Interviewer: The target is a BLUF domain-containing protein from Sphingobacteriaceae: MYFLIYTSYAKSTNEQMLSVLLVQAREKNKACGITGMLLYVRGTFIQLIEGEQAQVKSLYKVIQRDERHLAPVVLMEGEIAERFFSNWSMGYKSISAEQLASEESYKCLNSPSEENKHEIIQLFRILLNEHANYLPVENSFR

The starting binder is a nanobody: QVQLVESGGGLVQPGRSLRLSCAASGYIPSDWPMAWYRQAPGKQRELVASITSDGKTYYADSVKGRFTISRDNGKNTVYLQMNSLKPEDTAVYYCNVNIWGYWGQGTQVTVSS

The predicted pose of the binder on its target:
């Protein structure tokens, strides 16, 4: 099992464009055995994707060409024993700068490493649990 | 640790120009992208313009043709030339480096008669 976290500049987006993006991502992810979480913060996307290594790397190549964001940069990637977000074809969260700043581990995103991998994943879980109900993963898929 | 300092903001009349600068202190890898964001009172922060290390640019539709982003990699500095300013451009402007990485404290731009 493999994971990849990347970040990118979000273009000026509206809720309808984000809704279309999420539907497309969930359909592709389900078909490819991909699970993950997408965060939107201050005009920035941060996304975790996980699945079989070949599928994760293939999906990232598609993500690099997507015109709905800019300049994707891999923060962290590697092998994992099992999925972190197995119930989520693609979780989504839009969060405020104040909400992010209240999480003491958010600074680990500035210097991602093997040493702080667990803190980064836990940050995603905390943020998902507080506001995951905006667009929950459909129960028919999981 | 990287610190970013924005400058060049101010109060100007509609139709005038301002040039914003953002200087980064500390080590900046040459392949990191840079950007300008803005936040008007009561609104979310939005991307205004970005530039990659090799000079590829992006502009929000609201500023295309009026604003120009540029960078000086030798000085770790990013610029925003803002022409034909409108009252709708009134905001605090923030510099960003490495997308998620580092943000400045902002510089106020106010466009009014």
């Amino acid at each position: 099992m493999y994971f990849l976290i990347y970040t990118s500049y979000a273009k000026s987006t509206n809720e309808q464009m984000l809704s279309v993006l999420l539907v497309q991502a969930r359909e592709k992810n389900k078909a490819c055995g991909i699970t993950g979480m997408l965060l939107y913060v201050r005009g920035t996307f941060i996304q975790l994707i996980e699945g079989e290594q070949a599928q994760v790397k293939s999906l990232y190549k598609v993500i690099q060409r997507d015109e709905r964001h800019l300049a994707p940069v891999v923060l962290m990637e590697g092998e994992i024993a099992e999925r972190f977000f197995s119930n989520w074809s693609m979780g989504y969260k839009s969060i405020s700068a104040e909400q992010l700043a209240s999480e003491e581990s958010y600074k680990c995103l500035n210097s991602p490493s093997e040493e702080n991998k667990h803190e980064i994943i836990q940050l995603f879980r905390i943020l998902l649990n507080e506001h995951a109900n905006y667009l929950p993963v459909e129960n028919s898929f999981r | 640790q990287v610190q970013l300092v924005e400058s060049g903001g101010g109060l100007v009349q509609p139709g005038r120009s301002l040039r914003l600068s953002c200087a980064a202190s500390g080590y900046i890898p040459s392949d990191w992208p840079m950007a300008w964001y803005r936040q008007a009172p009561g609104k979310q922060r939005e991307l205004v313009a970005s530039i990659t290390s090799d000079g590829k640019t992006y502009y929000a539709d609201s500023v295309k043709g009026r604003f120009t982003i540029s960078r000086d990699n030798g000085k770790n500095t990013v610029y925003l030339q803002m022409n034909s300013l409108k009252p709708e451009d009134t905001a605090v402007y923030y510099c960003n480096v490495n997308i998620w990485g580092y943000w400045g404290q902002g510089t106020q731009v106010t466009v009014s008669s």

Where do they meet?

Designer: All structures and outcomes here are computed rather than measured. Numbering runs sequentially along each chain, without an antibody scheme. The site centres on the target's strands, where Y9 is surrounded by binder P33, A35, Y37, L47, S50, N96 and I99. Binder W100, in CDR3, reaches a hydrophobic patch formed by target V41, I46, L100 and L109.

Interviewer: The first candidate is N96S/N98S. Binder N96 hydrogen-bonds to target Y9, while N98 grazes Y9 and V73. Would it bind better or worse than the start?

Designer: Worse, by prediction, with no reliable pose. Serine may be too short to reach Y9, though the two mutations aren't separated.

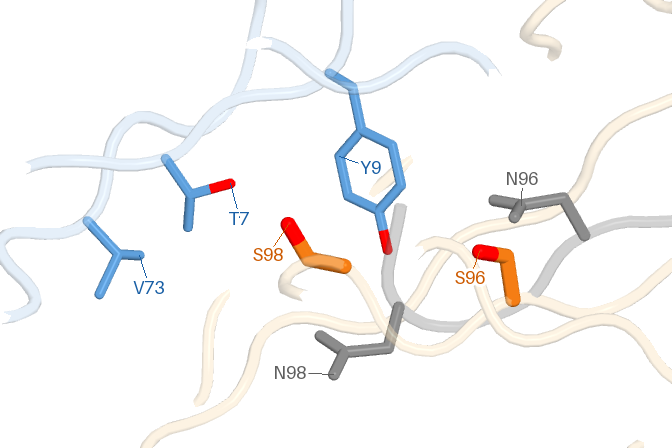
N96S/N98S near target T7, Y9 and V73, with old side chains gray, new ones orange and target residues blue. Each close-up shows one of several predicted models, with close polar atoms joined by dashes; a bond that most other predictions lack is treated as absent in the text.

Interviewer: Binder Y58 rests on target K11 and L70, V97 skims Y9, and W100 covers the hydrophobic patch. Gain, loss or no change from Y58E/V97T/W100H?

Designer: A predicted loss, without a dependable pose. All three replacements are more polar, so they may sacrifice hydrophobic packing.

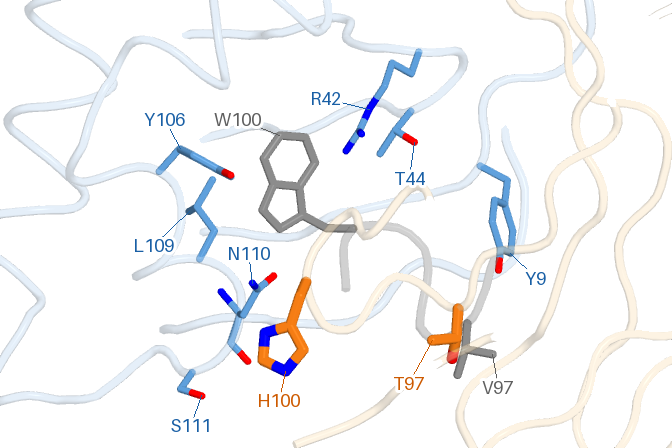
V97T/W100H overlaid on the earlier pose, near target Y9, T44 and L109.

Interviewer: Binder M34, in CDR1, hardly meets target Y9. What's the binding verdict on M34K?

Designer: Unfavorable: weaker predicted binding. The pose is uncertain, and that faint contact doesn't explain the loss.

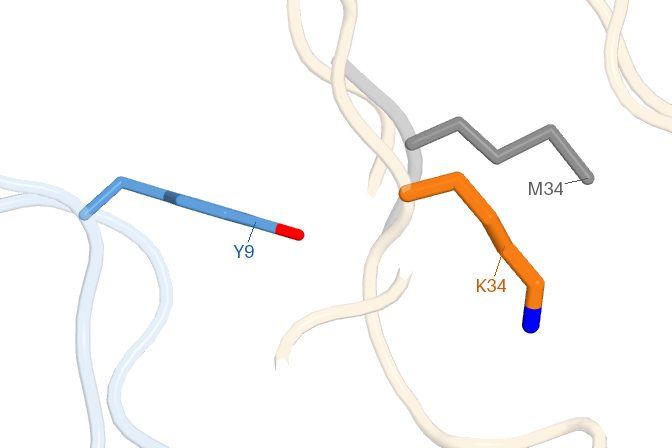
M34K beside target Y9.

Interviewer: Y58F/N96E/V97W changes the binder's contact with target K11 and L70, its N96 hydrogen bond to Y9, and the peripheral V97. A stronger binder or a weaker one?

Designer: A weaker one in the model, with no settled placement. Burying glutamate's charge beside Y9 could be costly, as could tryptophan's bulk.

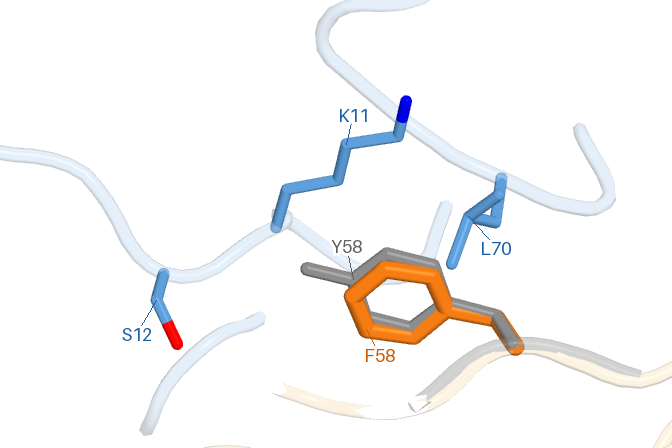
Y58F overlaid on the earlier pose, near target K11, S12 and L70.

Interviewer: Binder P33 lies against target Y9 and A71 and makes a backbone hydrogen bond to Y9. What would you expect from P33V?

Designer: Expect weaker binding, likely. No convincing pose emerges. Proline's rigid ring may hold CDR1 in shape for that bond.

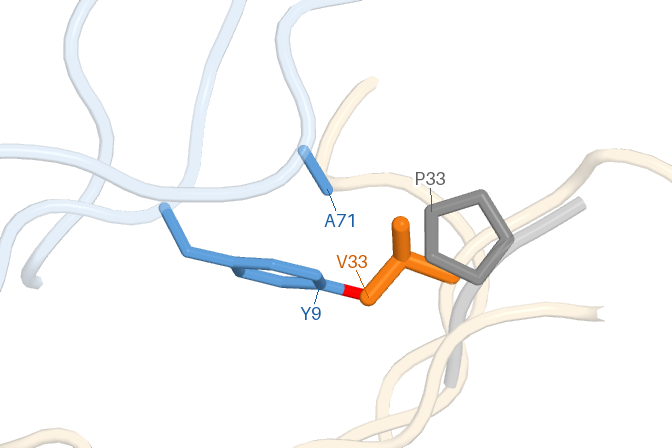
P33V overlaid on the earlier pose, beside target Y9 and A71.

Interviewer: Binder A35 touches target Y9, I99 meets T7, S8, Y9 and V73, and Y102 grazes N110. Would A35G/I99Y/Y102V bind better or worse?

Designer: Worse, as computed, and its placement is unclear. Tyrosine may crowd the strand, while glycine removes a methyl group that meets Y9.

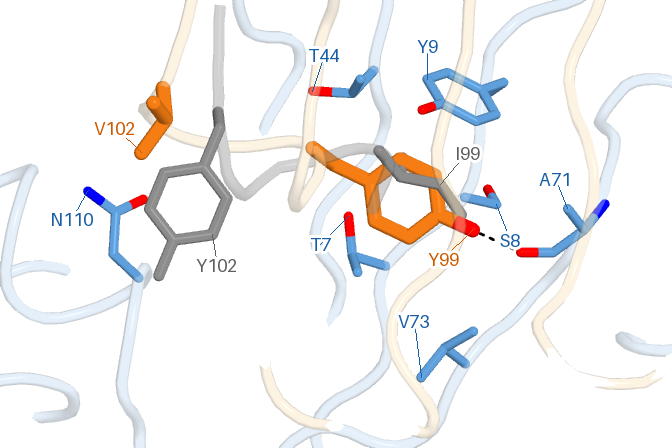
I99Y/Y102V near target T7, S8, Y9 and N110.

Interviewer: Binder I99 lies along that strand, and W100 contacts target T7 and the hydrophobic patch. Gain, loss or no change from I99A/W100I?

Designer: A large predicted gain, making this the current lead. A99 sits against target T7, S8, Y9 and T44, while I100 keeps T7, I46, L100 and L109. Binder N98 and A99 both gain backbone hydrogen bonds to Y9, although binder L47 loses contact with it. Together, the smaller side chains probably let CDR3 approach the strand while staying hydrophobic.

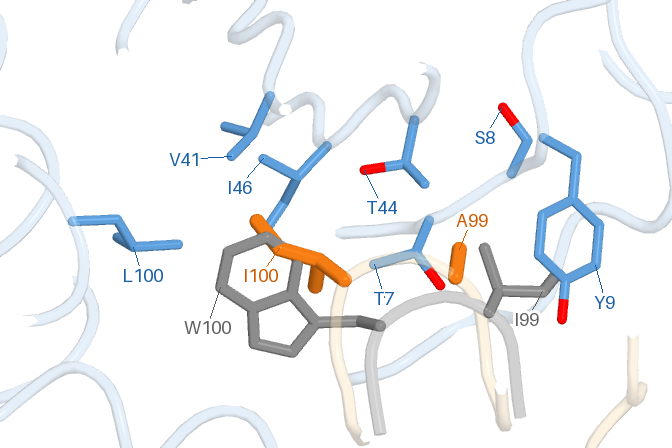
I99A/W100I near target T7, Y9, T44, I46 and L100.

Interviewer: Binder I100 now occupies the patch, Y102 rests on target N110, and M34 skims Y9. What's the verdict on M34L/I100T/Y102L?

Designer: Unfavorable: much weaker predicted binding. T100 leaves the patch for target P112, L102 only grazes S111, and L34 still skims Y9. Binder N96 gains a backbone hydrogen bond to Y9, but the lost hydrophobic packing probably outweighs it.

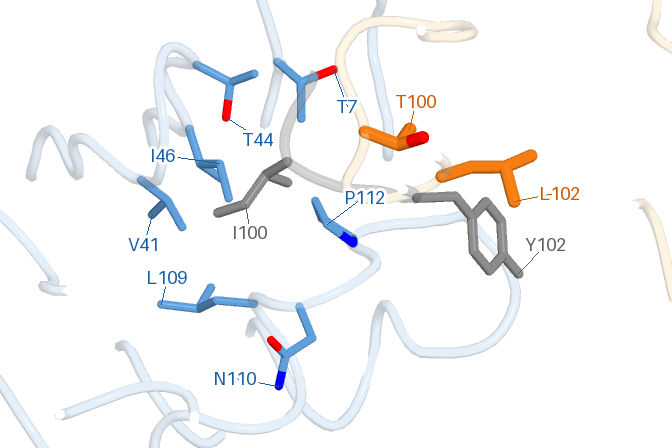
I100T/Y102L near target I46, L109, N110 and P112.

Interviewer: Binder W32 touches target N110, T52 touches A71, and N98 hydrogen-bonds to T7 and, through the backbone, Y9. Is W32Y/T52Y/N98P stronger or weaker than the current lead?

Designer: Far weaker, by prediction, with no trustworthy pose. Proline may distort CDR3, or tyrosine may crowd A71.

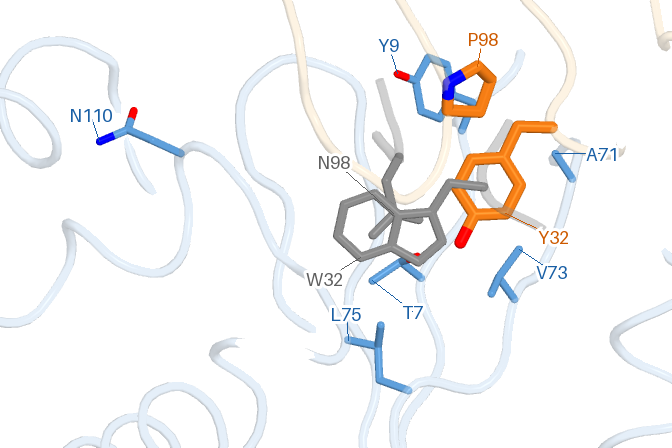
W32Y/N98P near target T7, Y9 and N110.

Interviewer: T52D/N96W/G101S alters the binder's contact with target A71, its N96 bond to Y9, and a glycine just reaching N110. What would you expect?

Designer: Expect much weaker binding. The pose is unresolved, but tryptophan may fit poorly beside Y9, and aspartate puts charge against nonpolar A71.

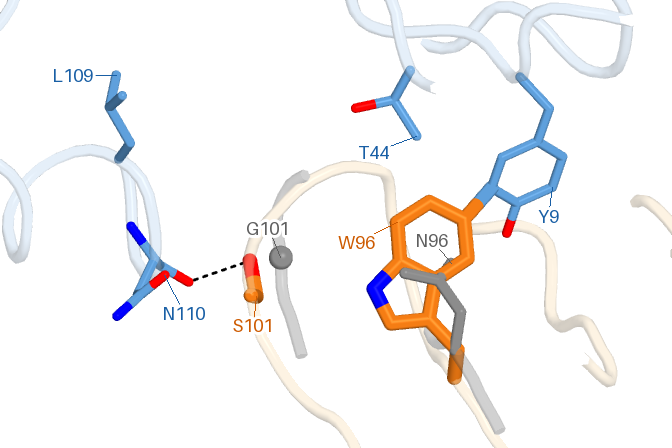
N96W/G101S near target Y9, T44, L109 and N110.

Interviewer: N96Y/A99V/G101Q also replaces N96 and G101, along with A99, which nestles against target T7, S8, Y9 and T44. Better or worse?

Designer: Far worse in the model, without a reliable placement. Branched valine might undo the close approach alanine allows, though losing N96 could matter too.

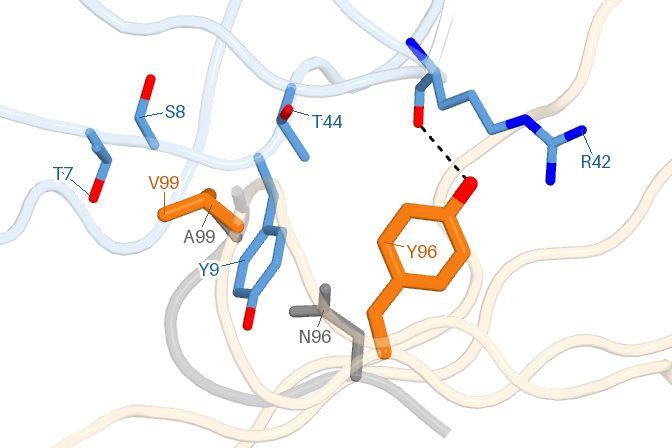
N96Y/A99V near target T7, S8, Y9 and T44.

Interviewer: Binder N96 and N98 both bond to target Y9, N98 also to T7, and G101 grazes N110. Gain, loss or no change from N96Y/N98Q/G101I?

Designer: A predicted loss. Y96 meets target Y9 and T44 and bonds to the R42 backbone. Q98 keeps the backbone bond to Y9 and touches V73, while I101 reaches L109 and N110. These additions apparently don't repay the lost asparagine interactions.

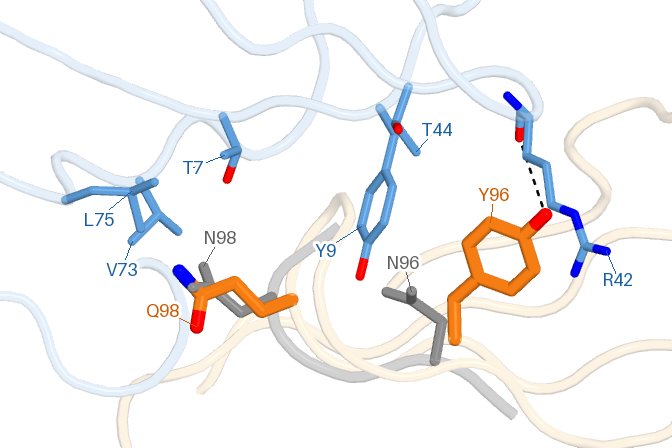
N96Y/N98Q near target Y9, R42, T44 and V73.

Interviewer: Binder T52, in CDR2, sits against target A71. What's the verdict on T52Y alone?

Designer: Unfavorable: much weaker computed binding, and no clear pose. There may be too little room for a ring. This mutation could by itself account for the W32Y/T52Y/N98P loss, though its partners aren't thereby cleared.

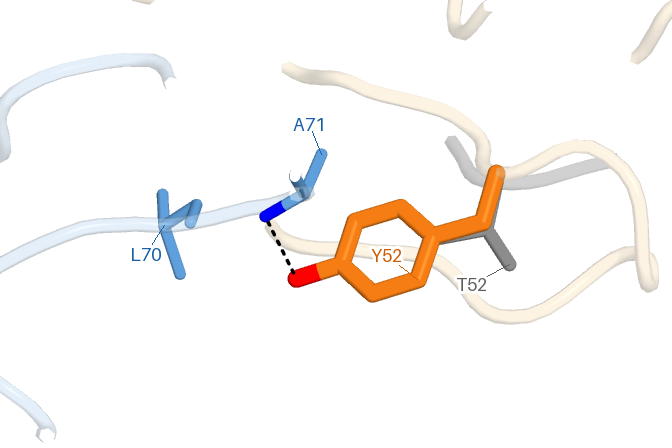
T52Y beside target L70 and A71.

Interviewer: Binder P33 contacts target Y9, A71 and V73, Y58 contacts K11 and L70, and Y102 meets N110. Is P33R/Y58T/Y102L stronger or weaker?

Designer: Far weaker, as predicted, with its placement uncertain. Long, charged arginine probably suits proline's largely nonpolar niche poorly, and two aromatic rings disappear as well.

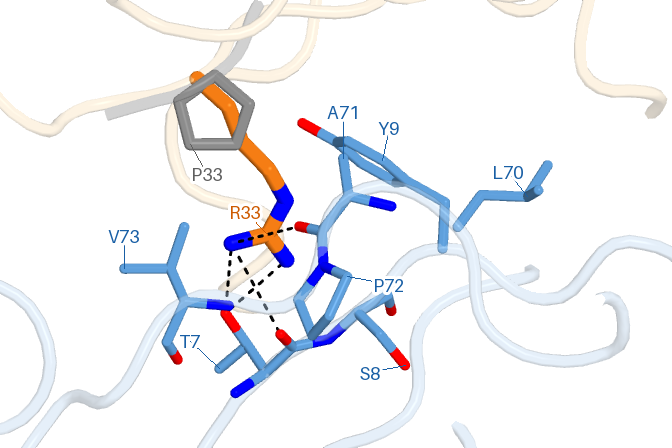
P33R near target Y9, A71 and V73.

Interviewer: Y58F/N96G/Y102R changes those same two tyrosines and the asparagine bonded to target Y9. What would you expect?

Designer: Expect much weaker binding. No dependable pose appears. Glycine has no side chain to offer Y9, a plausible cause that isn't isolated here.

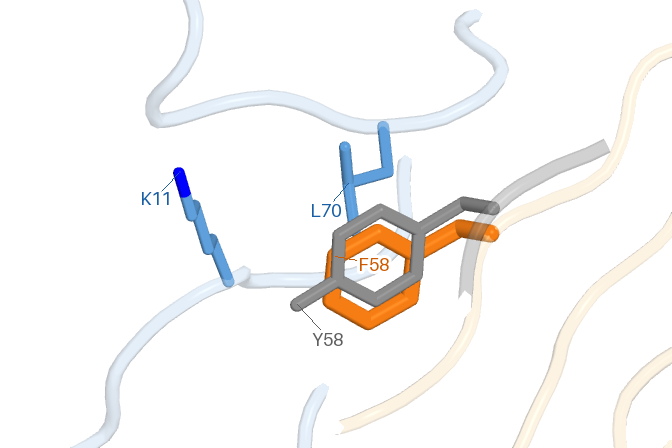
Y58F beside target K11 and L70.

Interviewer: Binder K56, in CDR2, makes no consistent contact with the target. Would K56S bind better or worse?

Designer: Better, by prediction, so it joins I99A/W100I in the current lead. S56 has no lasting contact either, but binder I100 gains a backbone hydrogen bond to target T7. The contacts don't explain how one leads to the other.

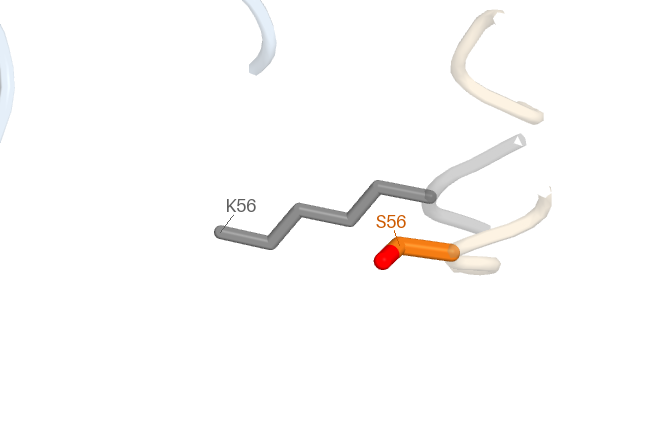
K56S, with no target residue close enough to draw.

Interviewer: Binder P33 and N96 both press against and hydrogen-bond to target Y9, while Y102 now grazes S111. Gain, loss or no change from P33D/N96D/Y102W?

Designer: A large predicted loss, with no convincing pose. Stripping water from two negative charges around Y9 is probably expensive.

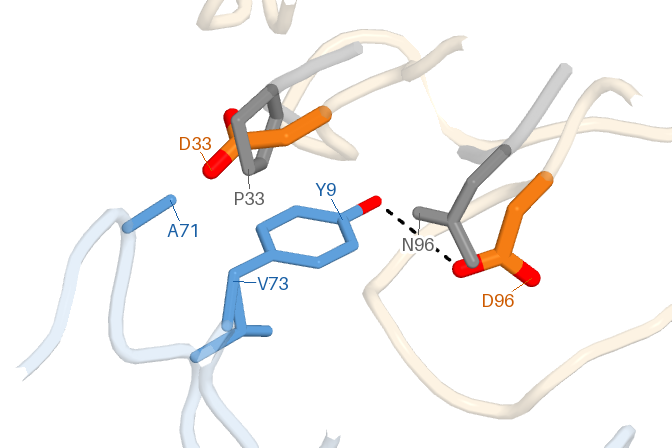
P33D/N96D near target Y9, A71 and V73.

Interviewer: Binder M34 skims target Y9, N98 makes a backbone bond to it, and G101 lightly meets N110 and P112. What's the verdict on M34K/N98H/G101F?

Designer: Favorable: stronger predicted binding, and all three carry forward. F101 lies against target L75, Y106, L109 and N110. Binder T52 regains contact with A71, and Y102 hydrogen-bonds to N110. H98 loses the Y9 bond and makes only glancing contacts, while K34 still skims Y9. The new aromatic packing is the likeliest reason, though it isn't isolated. M34K alone scores as a loss in the starting design, so it may merely be tolerated here.

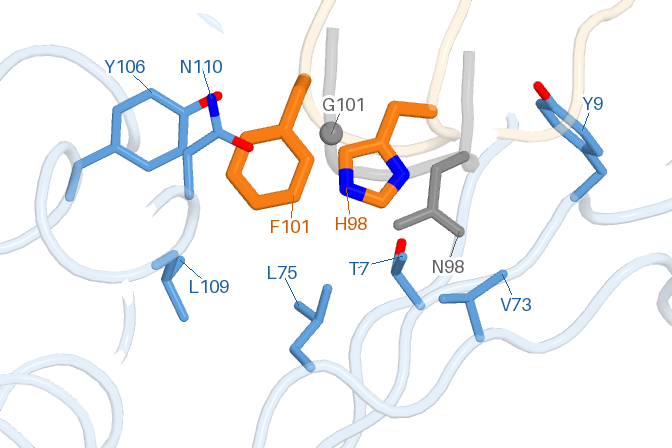
N98H/G101F near target Y9, L75, Y106, L109 and N110.

Interviewer: Which design is best overall?

Designer: The one carrying M34K/K56S/N98H/I99A/W100I/G101F: QVQLVESGGGLVQPGRSLRLSCAASGYIPSDWPKAWYRQAPGKQRELVASITSDGSTYYADSVKGRFTISRDNGKNTVYLQMNSLKPEDTAVYYCNVHAIFYWGQGTQVTVSS

It is predicted to bind far better than the start, with moderate confidence in the modelled interface.

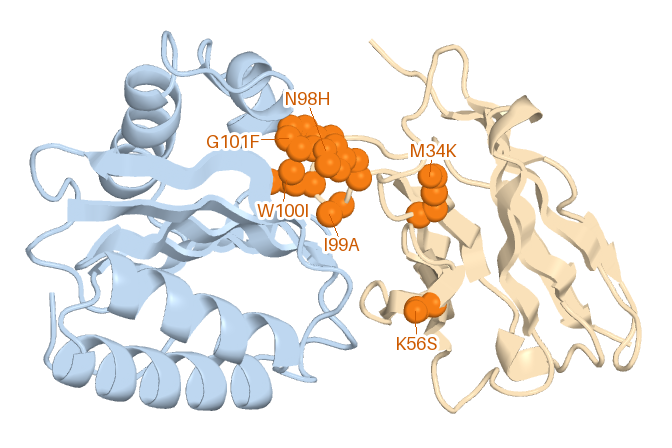
The final complex, with the target pale blue, the binder pale orange and side chains that differ from the start as orange spheres.

Interviewer: What does this target want from a binder?

Designer: The predictions favor enclosing target Y9 with binder P33, A35, Y37, S50 and N96. Every candidate replacing the proline or the asparagine loses, although N96 never changes alone.

In CDR3, they favor a small residue at 99 and a branched hydrophobic one at 100, allowing backbone hydrogen bonds to target Y9 and T7 while covering V41, I46 and L100. An aromatic ring at 101 appears to extend that packing to L75, Y106 and L109. At the edges, the best design keeps compact T52 against target A71, Y58 against K11 and L70, and Y102 bonded to N110. Serine is preferred to lysine at 56 for no evident reason.

The predictions disfavor tyrosine at 52 and, on the less direct evidence of combined mutations, bulk at 99, polar side chains at 100, and charge at 33 or 96.